The target is the M10 family metallopeptidase C-terminal domain-containing protein from Salmonella enterica.

Target sequence: PENPDTLMDFVSGTDKINVSVAMKNANVGALAFVSEMTGKAGETVLTYDEQSGKGNVAIDLTGDGKADLLIRTYGRVTAEDIVASKN

Starting nanobody, numbered sequentially along the chain: DVQLQASGGGSVQAGGSLRLSCVASQNLDRFYDMGWYRQVPGSQRERVALIHGLVFVYAGSVEGRFTISRDNAKNSIYLQMNNLKPEDSAVYYCRARSRNVYWGQGTQVTVSS

Modelled complex:
């Protein structure tokens, strides 16, 4: 019933999602955009469900092959929408 | 029952800076996210910046110029607005979300060319 992790009204190419703090906390220096996780820290899978219009950003921060950070959106998310630089 | 009080608006010349503050009546840990929205007359409120856990979301038009931050000890979030442009002029609203959505009163930001 609650949707704590969903970003509403995300607009690809316009809105930016900055995950740099989460990366720093997990000691991850770069993201790798992949179709499926293979157990390397930084692997990021972007999915979009055309039926529901919902997107998902899944990042494996620890390298265990499971997403440690999940961000759900209304709207598709592309790699250009994600800010992963150190700050 | 949650109250949010926004402050720090004002008038500045283009290129200037302002810092907005929003004080919540409860600990910030109860909220799923908090952020700043802005609205010009005749338009919908638009998201400017949001903190969701360790994830920060910015409108692309303000990314690199605006910084949202939080101070849990003061139950506050802030928006540091640098290199302000006339198109940044708007009423800025603080928003906090849990099961319900809470809005503060607006604070006017006016940027003159």
């Amino acid at each position: 019933p609650e949707n704590p992790d969903t970003l509403m009204d995300f607009v690809s190419g316009t809105d930016k999602i900055n995950v740099s703090v989460a990366m720093k906390n997990a000691n991850v220096g770069a993201l790798a955009f992949v179709s499926e996780m293979t157990g390397k820290a930084g692997e990021t899978v972007l999915t979009y469900d055309e039926q529901s219009g919902k997107g998902n950003v899944a990042i494996d921060l620890t390298g265990d092959g499971k997403a440690d950070l999940l961000i759900r959106t209304y709207g598709r998310v592309t790699a250009e929408d994600i800010v992963a630089s150190k700050n | 029952d949650v109250q949010l009080q926004a402050s720090g608006g004002g008038s500045v010349q283009a290129g200037g800076s302002l810092r907005l503050s929003c004080v919540a009546s409860q600990n910030l840990d109860r909220f799923y996210d908090m952020g700043w929205y802005r609205q010009v007359p005749g338009s919908q409120r638009e998201r400017v910046a949001l903190i969701h856990g360790l994830v920060f979301v910015y409108a692309g038009s303000v990314e690199g110029r605006f910084t949202i931050s939080r101070d849990n000890a003061k139950n506050s979030i802030y928006l540091q607005m640098n290199n302000l442009k006339p198109e940044d002029s708007a009423v800025y609203y603080c928003r906090a979300r849990s099961r319900n959505v809470y809005w503060g009163q607006g604070t006017q930001v006016t940027v003159s060319s």

Every structure and binding effect here is computed rather than measured, so any of them may be mistaken.

## Trial 1: L50I

We begin in the binder's CDR2, where Leu50 just grazes the target's Leu7. Mutating it to isoleucine is predicted to leave binding about the same. Ile50 makes no lasting contact, so the original touch probably counts for little. The starting sequence remains our working design.

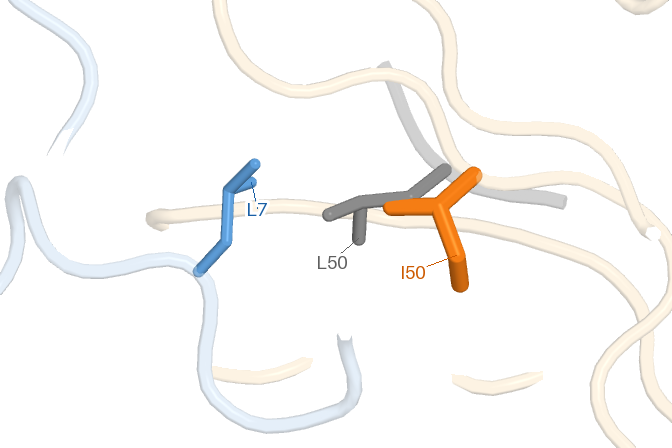
L50I beside the target's Leu7, with the old side chain in gray, the new one in orange and target residues in blue. Here and below, any dashes link polar atoms that lie close in one sampled model; the text follows the consensus of the predictions, so the two can differ.

## Trial 2: H52S/F56I

Both positions lie in CDR2. His52 hydrogen-bonds to the backbone of the target's Pro4 and rests against Asp5. Phe56 makes a backbone-to-backbone hydrogen bond with the target's Asn18 and covers Val21.

The pair is predicted to impair binding, and we set it aside. Ser52 has no steady contact, while Ile56 keeps the backbone bond but loses Val21. Either smaller side chain could be responsible.

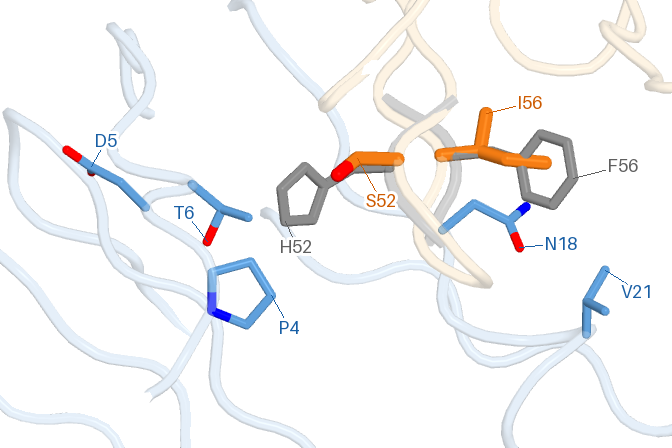
H52S/F56I with the target's Pro4, Asp5, Asn18 and Val21.

## Trial 3: Y32D/F56M

Tyr32, in CDR1, lies against the target's Pro4, and Phe56 meets Asn18 and Val21. With aspartate and methionine in their places, predicted binding hardly changes, so the working design stays.

Asp32 lets go of Pro4. Met56 preserves both of phenylalanine's contacts, and the binder's Tyr58 picks up one with Asn18. A flexible, nonpolar side chain seems able to stand in for the ring in this setting.

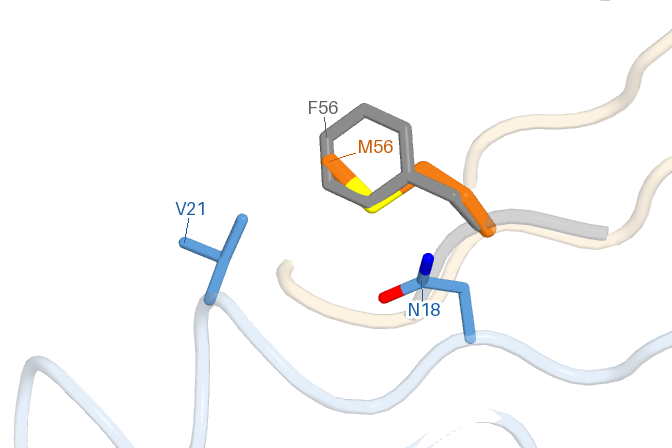
F56M near the target's Asn18 and Val21.

## Trial 4: Y32D/H52S

Now we combine mutations at the two binder residues that touch the target's Pro4, Tyr32 and His52. The prediction is for essentially unchanged binding, and neither is kept.

Asp32 has no steady partner, and Ser52 only brushes the target's Asp5. Their hold on this loop appears dispensable in the starting design.

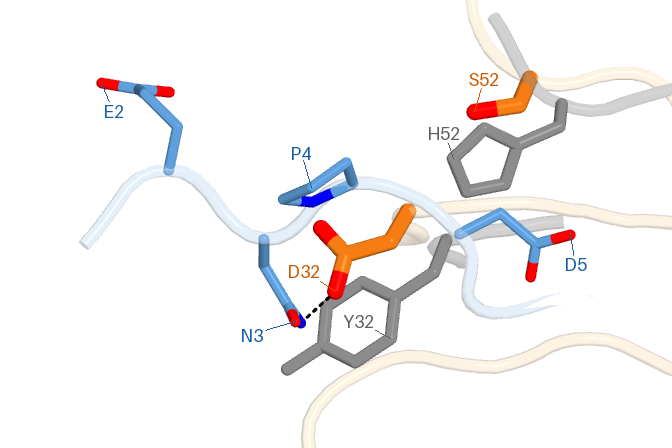
Y32D/H52S with target residues Glu2 through Asp5.

## Trial 5: L54R/R99N

Leu54, in CDR2, sits against the target's Val21, Ala22 and Asn25. Arg99, in CDR3, has no regular contact with the target. This combination is predicted to improve binding and becomes the working design.

Arg54 finds different partners, hydrogen-bonding to the backbone of the target's Asp68 and lying along Leu69. Asn99 stays out of contact. Elsewhere, the binder's His52 bonds to the backbone of Asp5, Val55 gains Ile17, and Tyr58 gains Asn18. Arginine's long stem and hydrogen-bonding tip plausibly suit this site, although this trial cannot separate the two mutations.

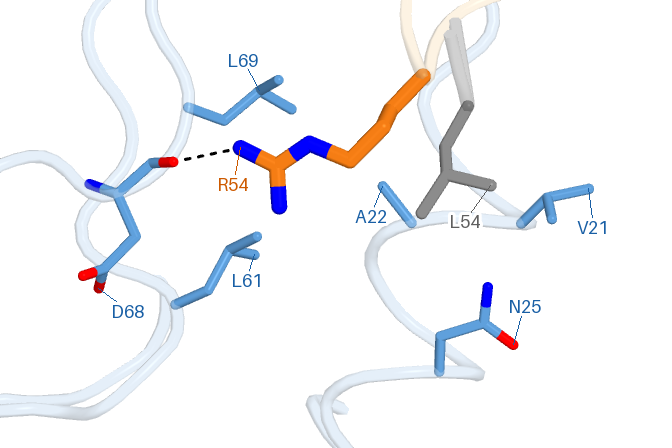
L54R among the target's Val21, Ala22, Asn25, Asp68 and Leu69.

## Trial 6: V55F

Val55, in CDR2, nestles among the target's Ile17, Val19, Leu69 and Ile71. Phenylalanine here is predicted to impair binding, so we keep valine.

Of those hydrophobic partners, Phe55 retains only Ile71. The binder's His52 also loses Leu7 and shifts its hydrogen bond from Asp5 back to Pro4. The ring is probably too bulky for the pocket and displaces its neighbors.

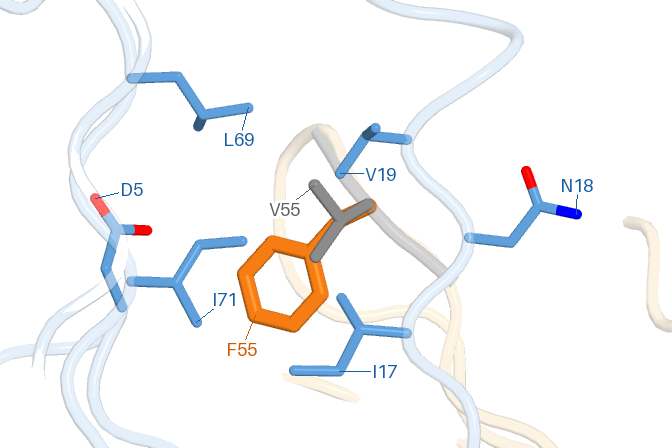
V55F with the target's Ile17, Val19, Leu69 and Ile71.

## Trial 7: R54K/V55L

Lysine replaces the Arg54 that reaches the target's Asp68 and Leu69, and leucine replaces Val55 in the hydrophobic pocket. Together they are predicted to impair binding severely, and both are dropped.

The complex cannot be modelled with confidence, so we have no new contacts to interpret. Both swaps are chemically conservative, which hints that exact shape matters at one or both positions.

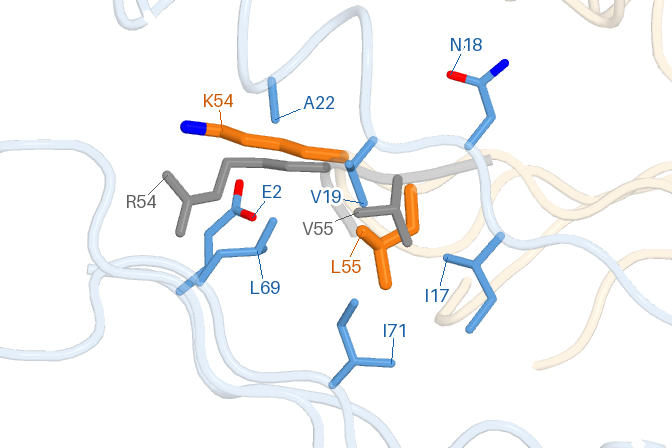
R54K/V55L near the target's Ile17, Val19, Ala22, Leu69 and Ile71.

## Trial 8: H52S

In the working design, His52 bonds to the backbone of the target's Asp5 and contacts Thr6 and Leu7. Serine, now on its own, is predicted to impair binding sharply, and histidine stays.

Ser52 merely skims Thr6. Other binder contacts rearrange: Tyr32 loses Pro4, Arg54 trades Leu69 for Ala22, Val55 loses Ile17, and Val57 gains Asp15. Serine was tolerated alongside Y32D in trial 4, so histidine may matter more in the arrangement that emerged in trial 5.

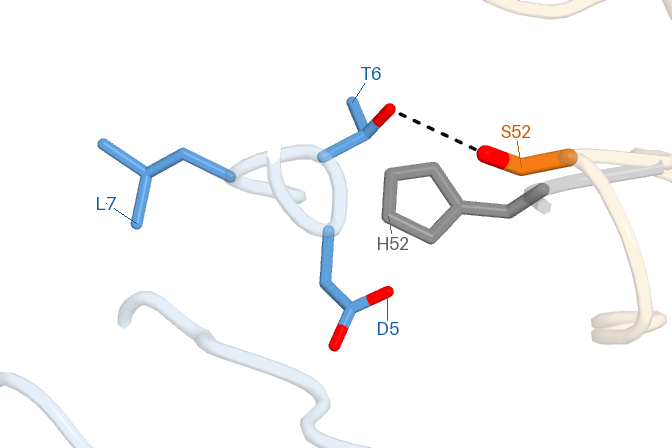
H52S beside the target's Asp5, Thr6 and Leu7.

## Trial 9: H52Q

Next, glutamine takes the place of His52 against the target's Asp5, Thr6 and Leu7. The mutation is predicted to impair binding and is not retained.

Gln52 does engage the loop, touching Asp5 and Thr6 and bonding to the Thr6 backbone. But it misses Leu7, and the binder's Val55 loses Ile17 and Val19, with smaller gains at Arg47 and Arg54. A hydrogen bond alone seems insufficient; the histidine ring may help seat the rest of CDR2.

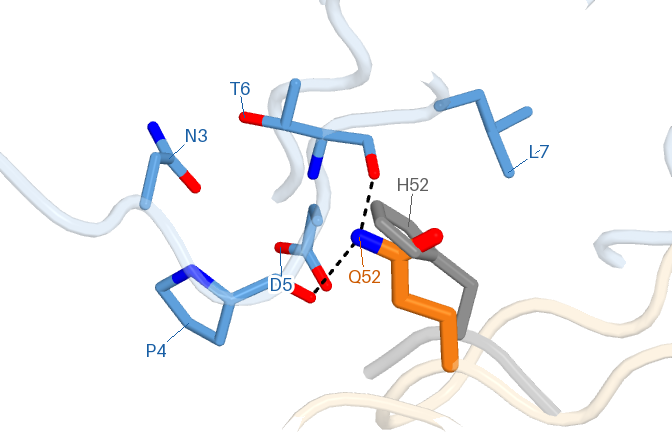
H52Q with target residues Asn3 through Leu7.

## Trial 10: R54L

Here Arg54, with its links to the target's Asp68 and Leu69, reverts to leucine while Asn99 remains. The reversal is predicted to impair binding, so arginine stays.

Leu54 returns to Val21 and Ala22. The binder's His52 loses its Asp5 bond, and Val55 loses Ile17 and Val19. This isolates a contribution from Arg54, which probably works partly by positioning its neighbors.

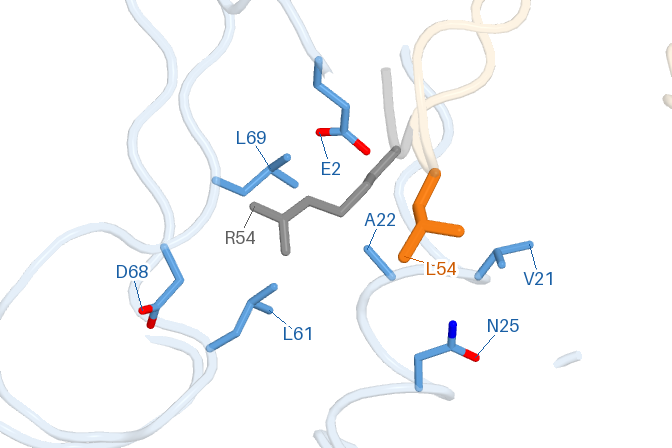
R54L among the target's Val21, Ala22, Asp68 and Leu69.

## Trial 11: Y32I/R54G

Isoleucine replaces Tyr32 at the target's Pro4, and glycine replaces Arg54 at Asp68 and Leu69. We see a large predicted impairment of binding and carry neither forward.

Ile32 only grazes the target's Asp5, and Gly54 only grazes Ala22. Given trial 10, the missing arginine is the likelier cause, though Ile32 may contribute.

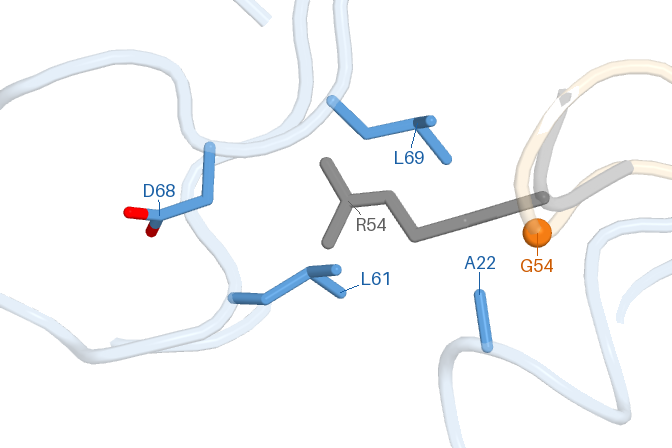
R54G with the target's Ala22, Leu61, Asp68 and Leu69.

## Trial 12: V55A/V57F

Val55 fills the target's hydrophobic pocket, and Val57, further along CDR2, touches Leu7. Shrinking the first and enlarging the second is predicted to impair binding greatly. Both valines stay.

No reliable bound arrangement emerges. Alanine could leave a cavity and phenylalanine could crowd the interface, but we cannot tell these explanations apart.

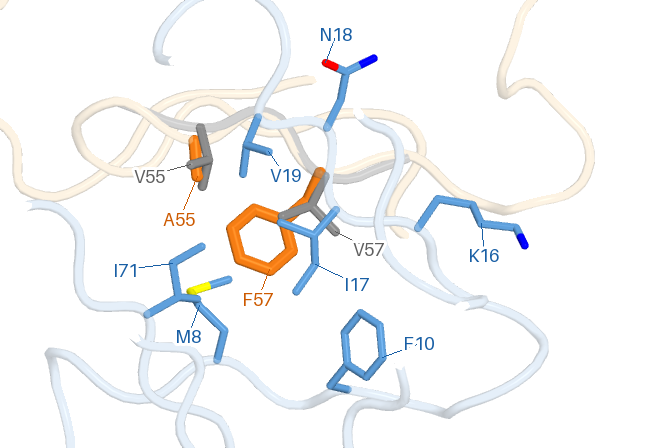
V55A/V57F near the target's Met8, Phe10, Ile17, Val19 and Ile71.

## Trial 13: V55T

Threonine has nearly the shape of Val55, with a hydroxyl replacing one methyl among the target's Ile17, Val19, Leu69 and Ile71. It is predicted to impair binding heavily, and we discard it.

Thr55 keeps all those partners except Ile17. The likely cost is burying a polar group that must give up water without gaining a hydrogen bond to the target.

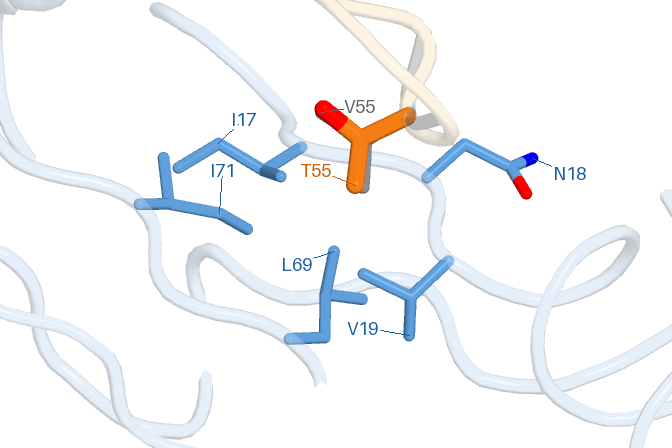
V55T surrounded by the target's Ile17, Val19, Leu69 and Ile71.

## Trial 14: A59L

Ala59, at the end of CDR2, makes only glancing contact with the target's Thr14 and Asp15. Leucine is predicted to improve binding, and it joins the working design.

Leu59 touches the same two residues just as lightly, so the contacts do not explain the gain.

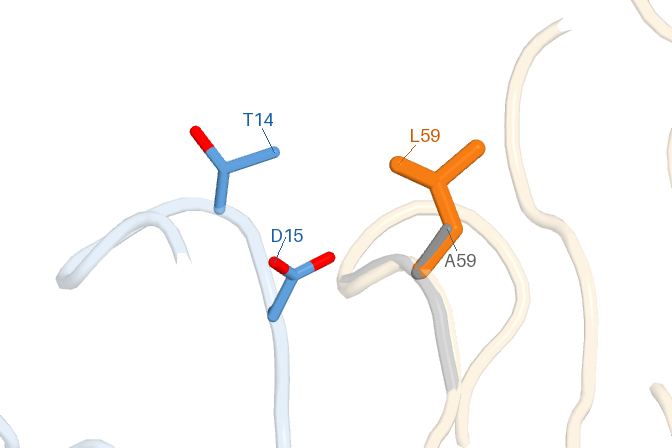
A59L beside the target's Thr14 and Asp15.

## Trial 15: Y32D/F56M

We revisit this pair in the current working design, where Tyr32 still meets the target's Pro4 and Phe56 meets Asn18 and Val21. This time it is predicted to impair binding strongly, and it is left out.

Met56 again keeps both contacts and Asp32 again has none, but now the binder's Arg97 also loses its bond to the Pro4 backbone. That difference may not account for so large a drop. A pair that is neutral in one design need not be neutral in another.

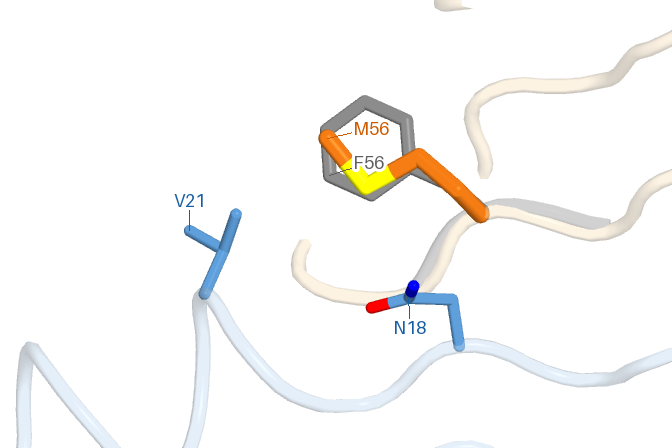
F56M with the target's Asn18 and Val21.

## Trial 16: Y32D/R97L

Tyr32 leans on the target's Pro4, and Arg97, in CDR3, bonds to that residue's backbone. Replacing both has little predicted effect on binding, and the working design stands.

Neither new residue holds the target, and the binder's His52 loses Thr6. The Pro4 contacts therefore look expendable, which shifts suspicion in trial 15 toward Met56 without proving it responsible.

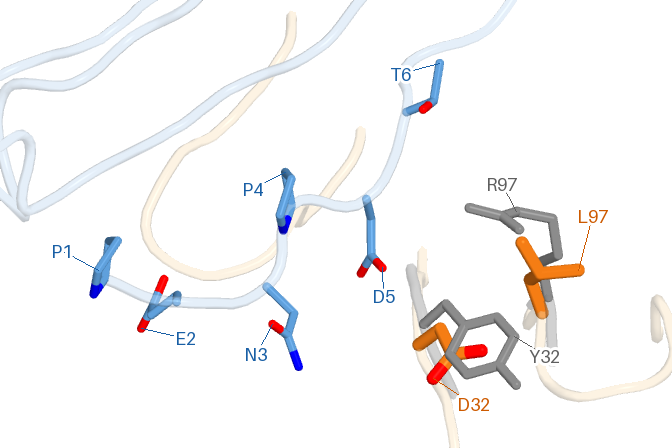
Y32D/R97L with target residues Pro1 through Thr6.

## Trial 17: F56Y

This mutation adds a hydroxyl to Phe56, the binder residue that pairs with the target's Asn18 and covers Val21. Binding is predicted to be greatly impaired, so phenylalanine stays.

Tyr56 preserves both contacts, leaving the drop unexplained. The hydroxyl may be poorly accommodated near this nonpolar surface.

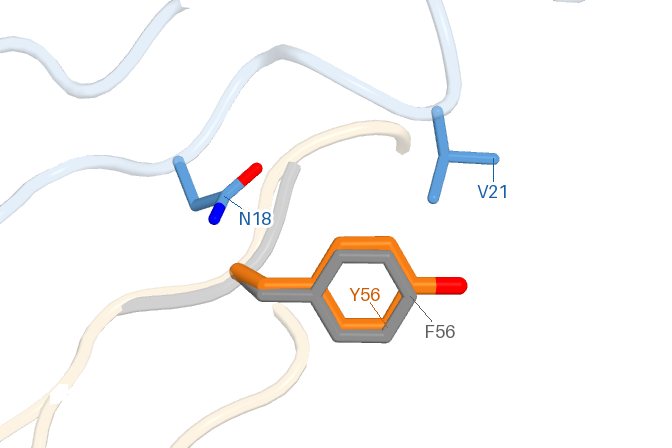
F56Y next to the target's Asn18 and Val21.

## Trial 18: L59F/R97K

Leu59 lightly touches the target's Thr14 and Asp15, while Arg97 bonds to the Pro4 backbone. Phenylalanine and lysine together are predicted to improve binding, and we adopt both.

Phe59 settles against Asp15, and Lys97 has no steady contact. The binder's Gly60 gains a backbone hydrogen bond to Asp15, Val57 gains Ile17, and His52 trades Thr6 for closer contact with Asp5. Meanwhile, the binder's Arg47 gives up its salt bridge to Asp15, and Tyr58 loses Asn18. The broad ring may seat this end of CDR2 better, but neither mutation is tested alone.

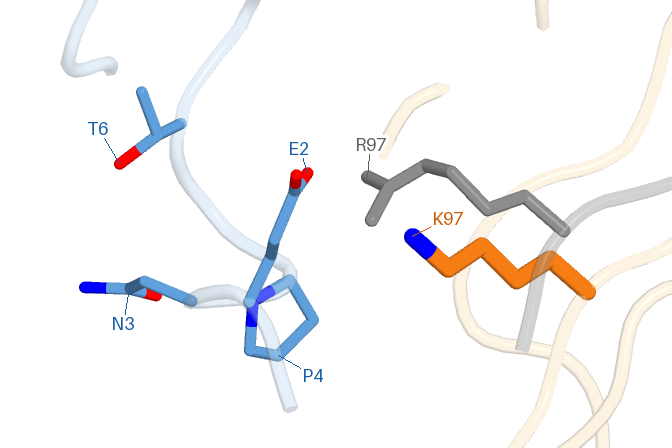
R97K near the target's Glu2, Asn3, Pro4 and Thr6.

## Trial 19: L50S/R54Y

Serine replaces Leu50, at the edge of the target's Leu7, and tyrosine replaces Arg54 at Asp68 and Leu69. These mutations are predicted to impair binding and are not kept.

Ser50 makes no steady contact, and Tyr54 turns to Val21 and Ala22. The binder's His52 exchanges Asp5 for Thr6 and Met8, and Val57 gains Met8, while Arg47 loses its bond to that residue. The resemblance to trial 10 points toward the loss of arginine, though Ser50 may share the responsibility.

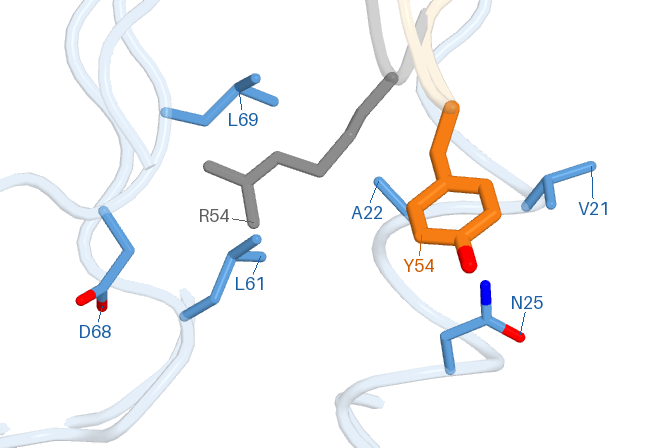
R54Y among the target's Val21, Ala22, Asp68 and Leu69.

## The final design

The best design overall comes from trial 18 and carries L54R/A59F/R97K/R99N. It is predicted to bind far better than the starting nanobody, with a confidently modelled interface.

Final sequence: DVQLQASGGGSVQAGGSLRLSCVASQNLDRFYDMGWYRQVPGSQRERVALIHGRVFVYFGSVEGRFTISRDNAKNSIYLQMNNLKPEDSAVYYCRAKSNNVYWGQGTQVTVSS

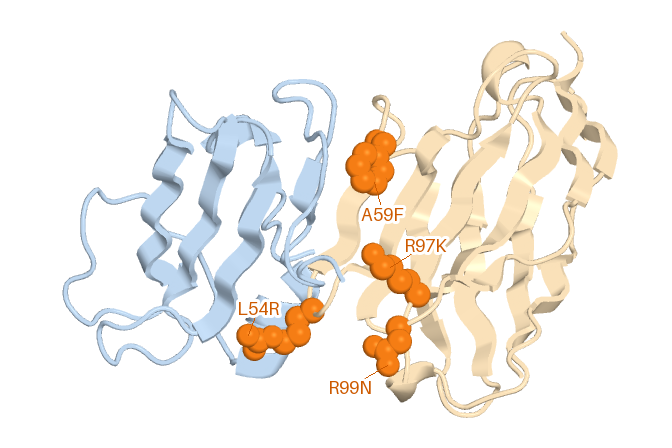
The final complex, with the target in pale blue, the binder in pale orange and side chains that differ from the start as orange spheres.

So what does this target want? The predictions favor an interface carried by CDR2, with binder residues 56 and 58 pairing backbone to backbone with the target's Asn18 and Lys16. Framework residues add support, including Arg47 at the backbone of the target's Met8 and Asp9.

Within CDR2, they favor a compact, nonpolar valine at 55 for the pocket formed by the target's Ile17, Val19, Leu69 and Ile71. Arginine at 54 reaches the Asp68 backbone and Leu69, histidine at 52 holds Asp5 and Leu7, and phenylalanine at 56 covers Val21. Position 59 seems to prefer a larger hydrophobic side chain near Asp15, while the Pro4 contacts from positions 32 and 97 appear less important.

The predictions argue against bulk or polarity at 55, a hydroxyl on the ring at 56, and replacing His52 or Arg54 once they are in place together. Around this core, even mutations that look conservative are best avoided.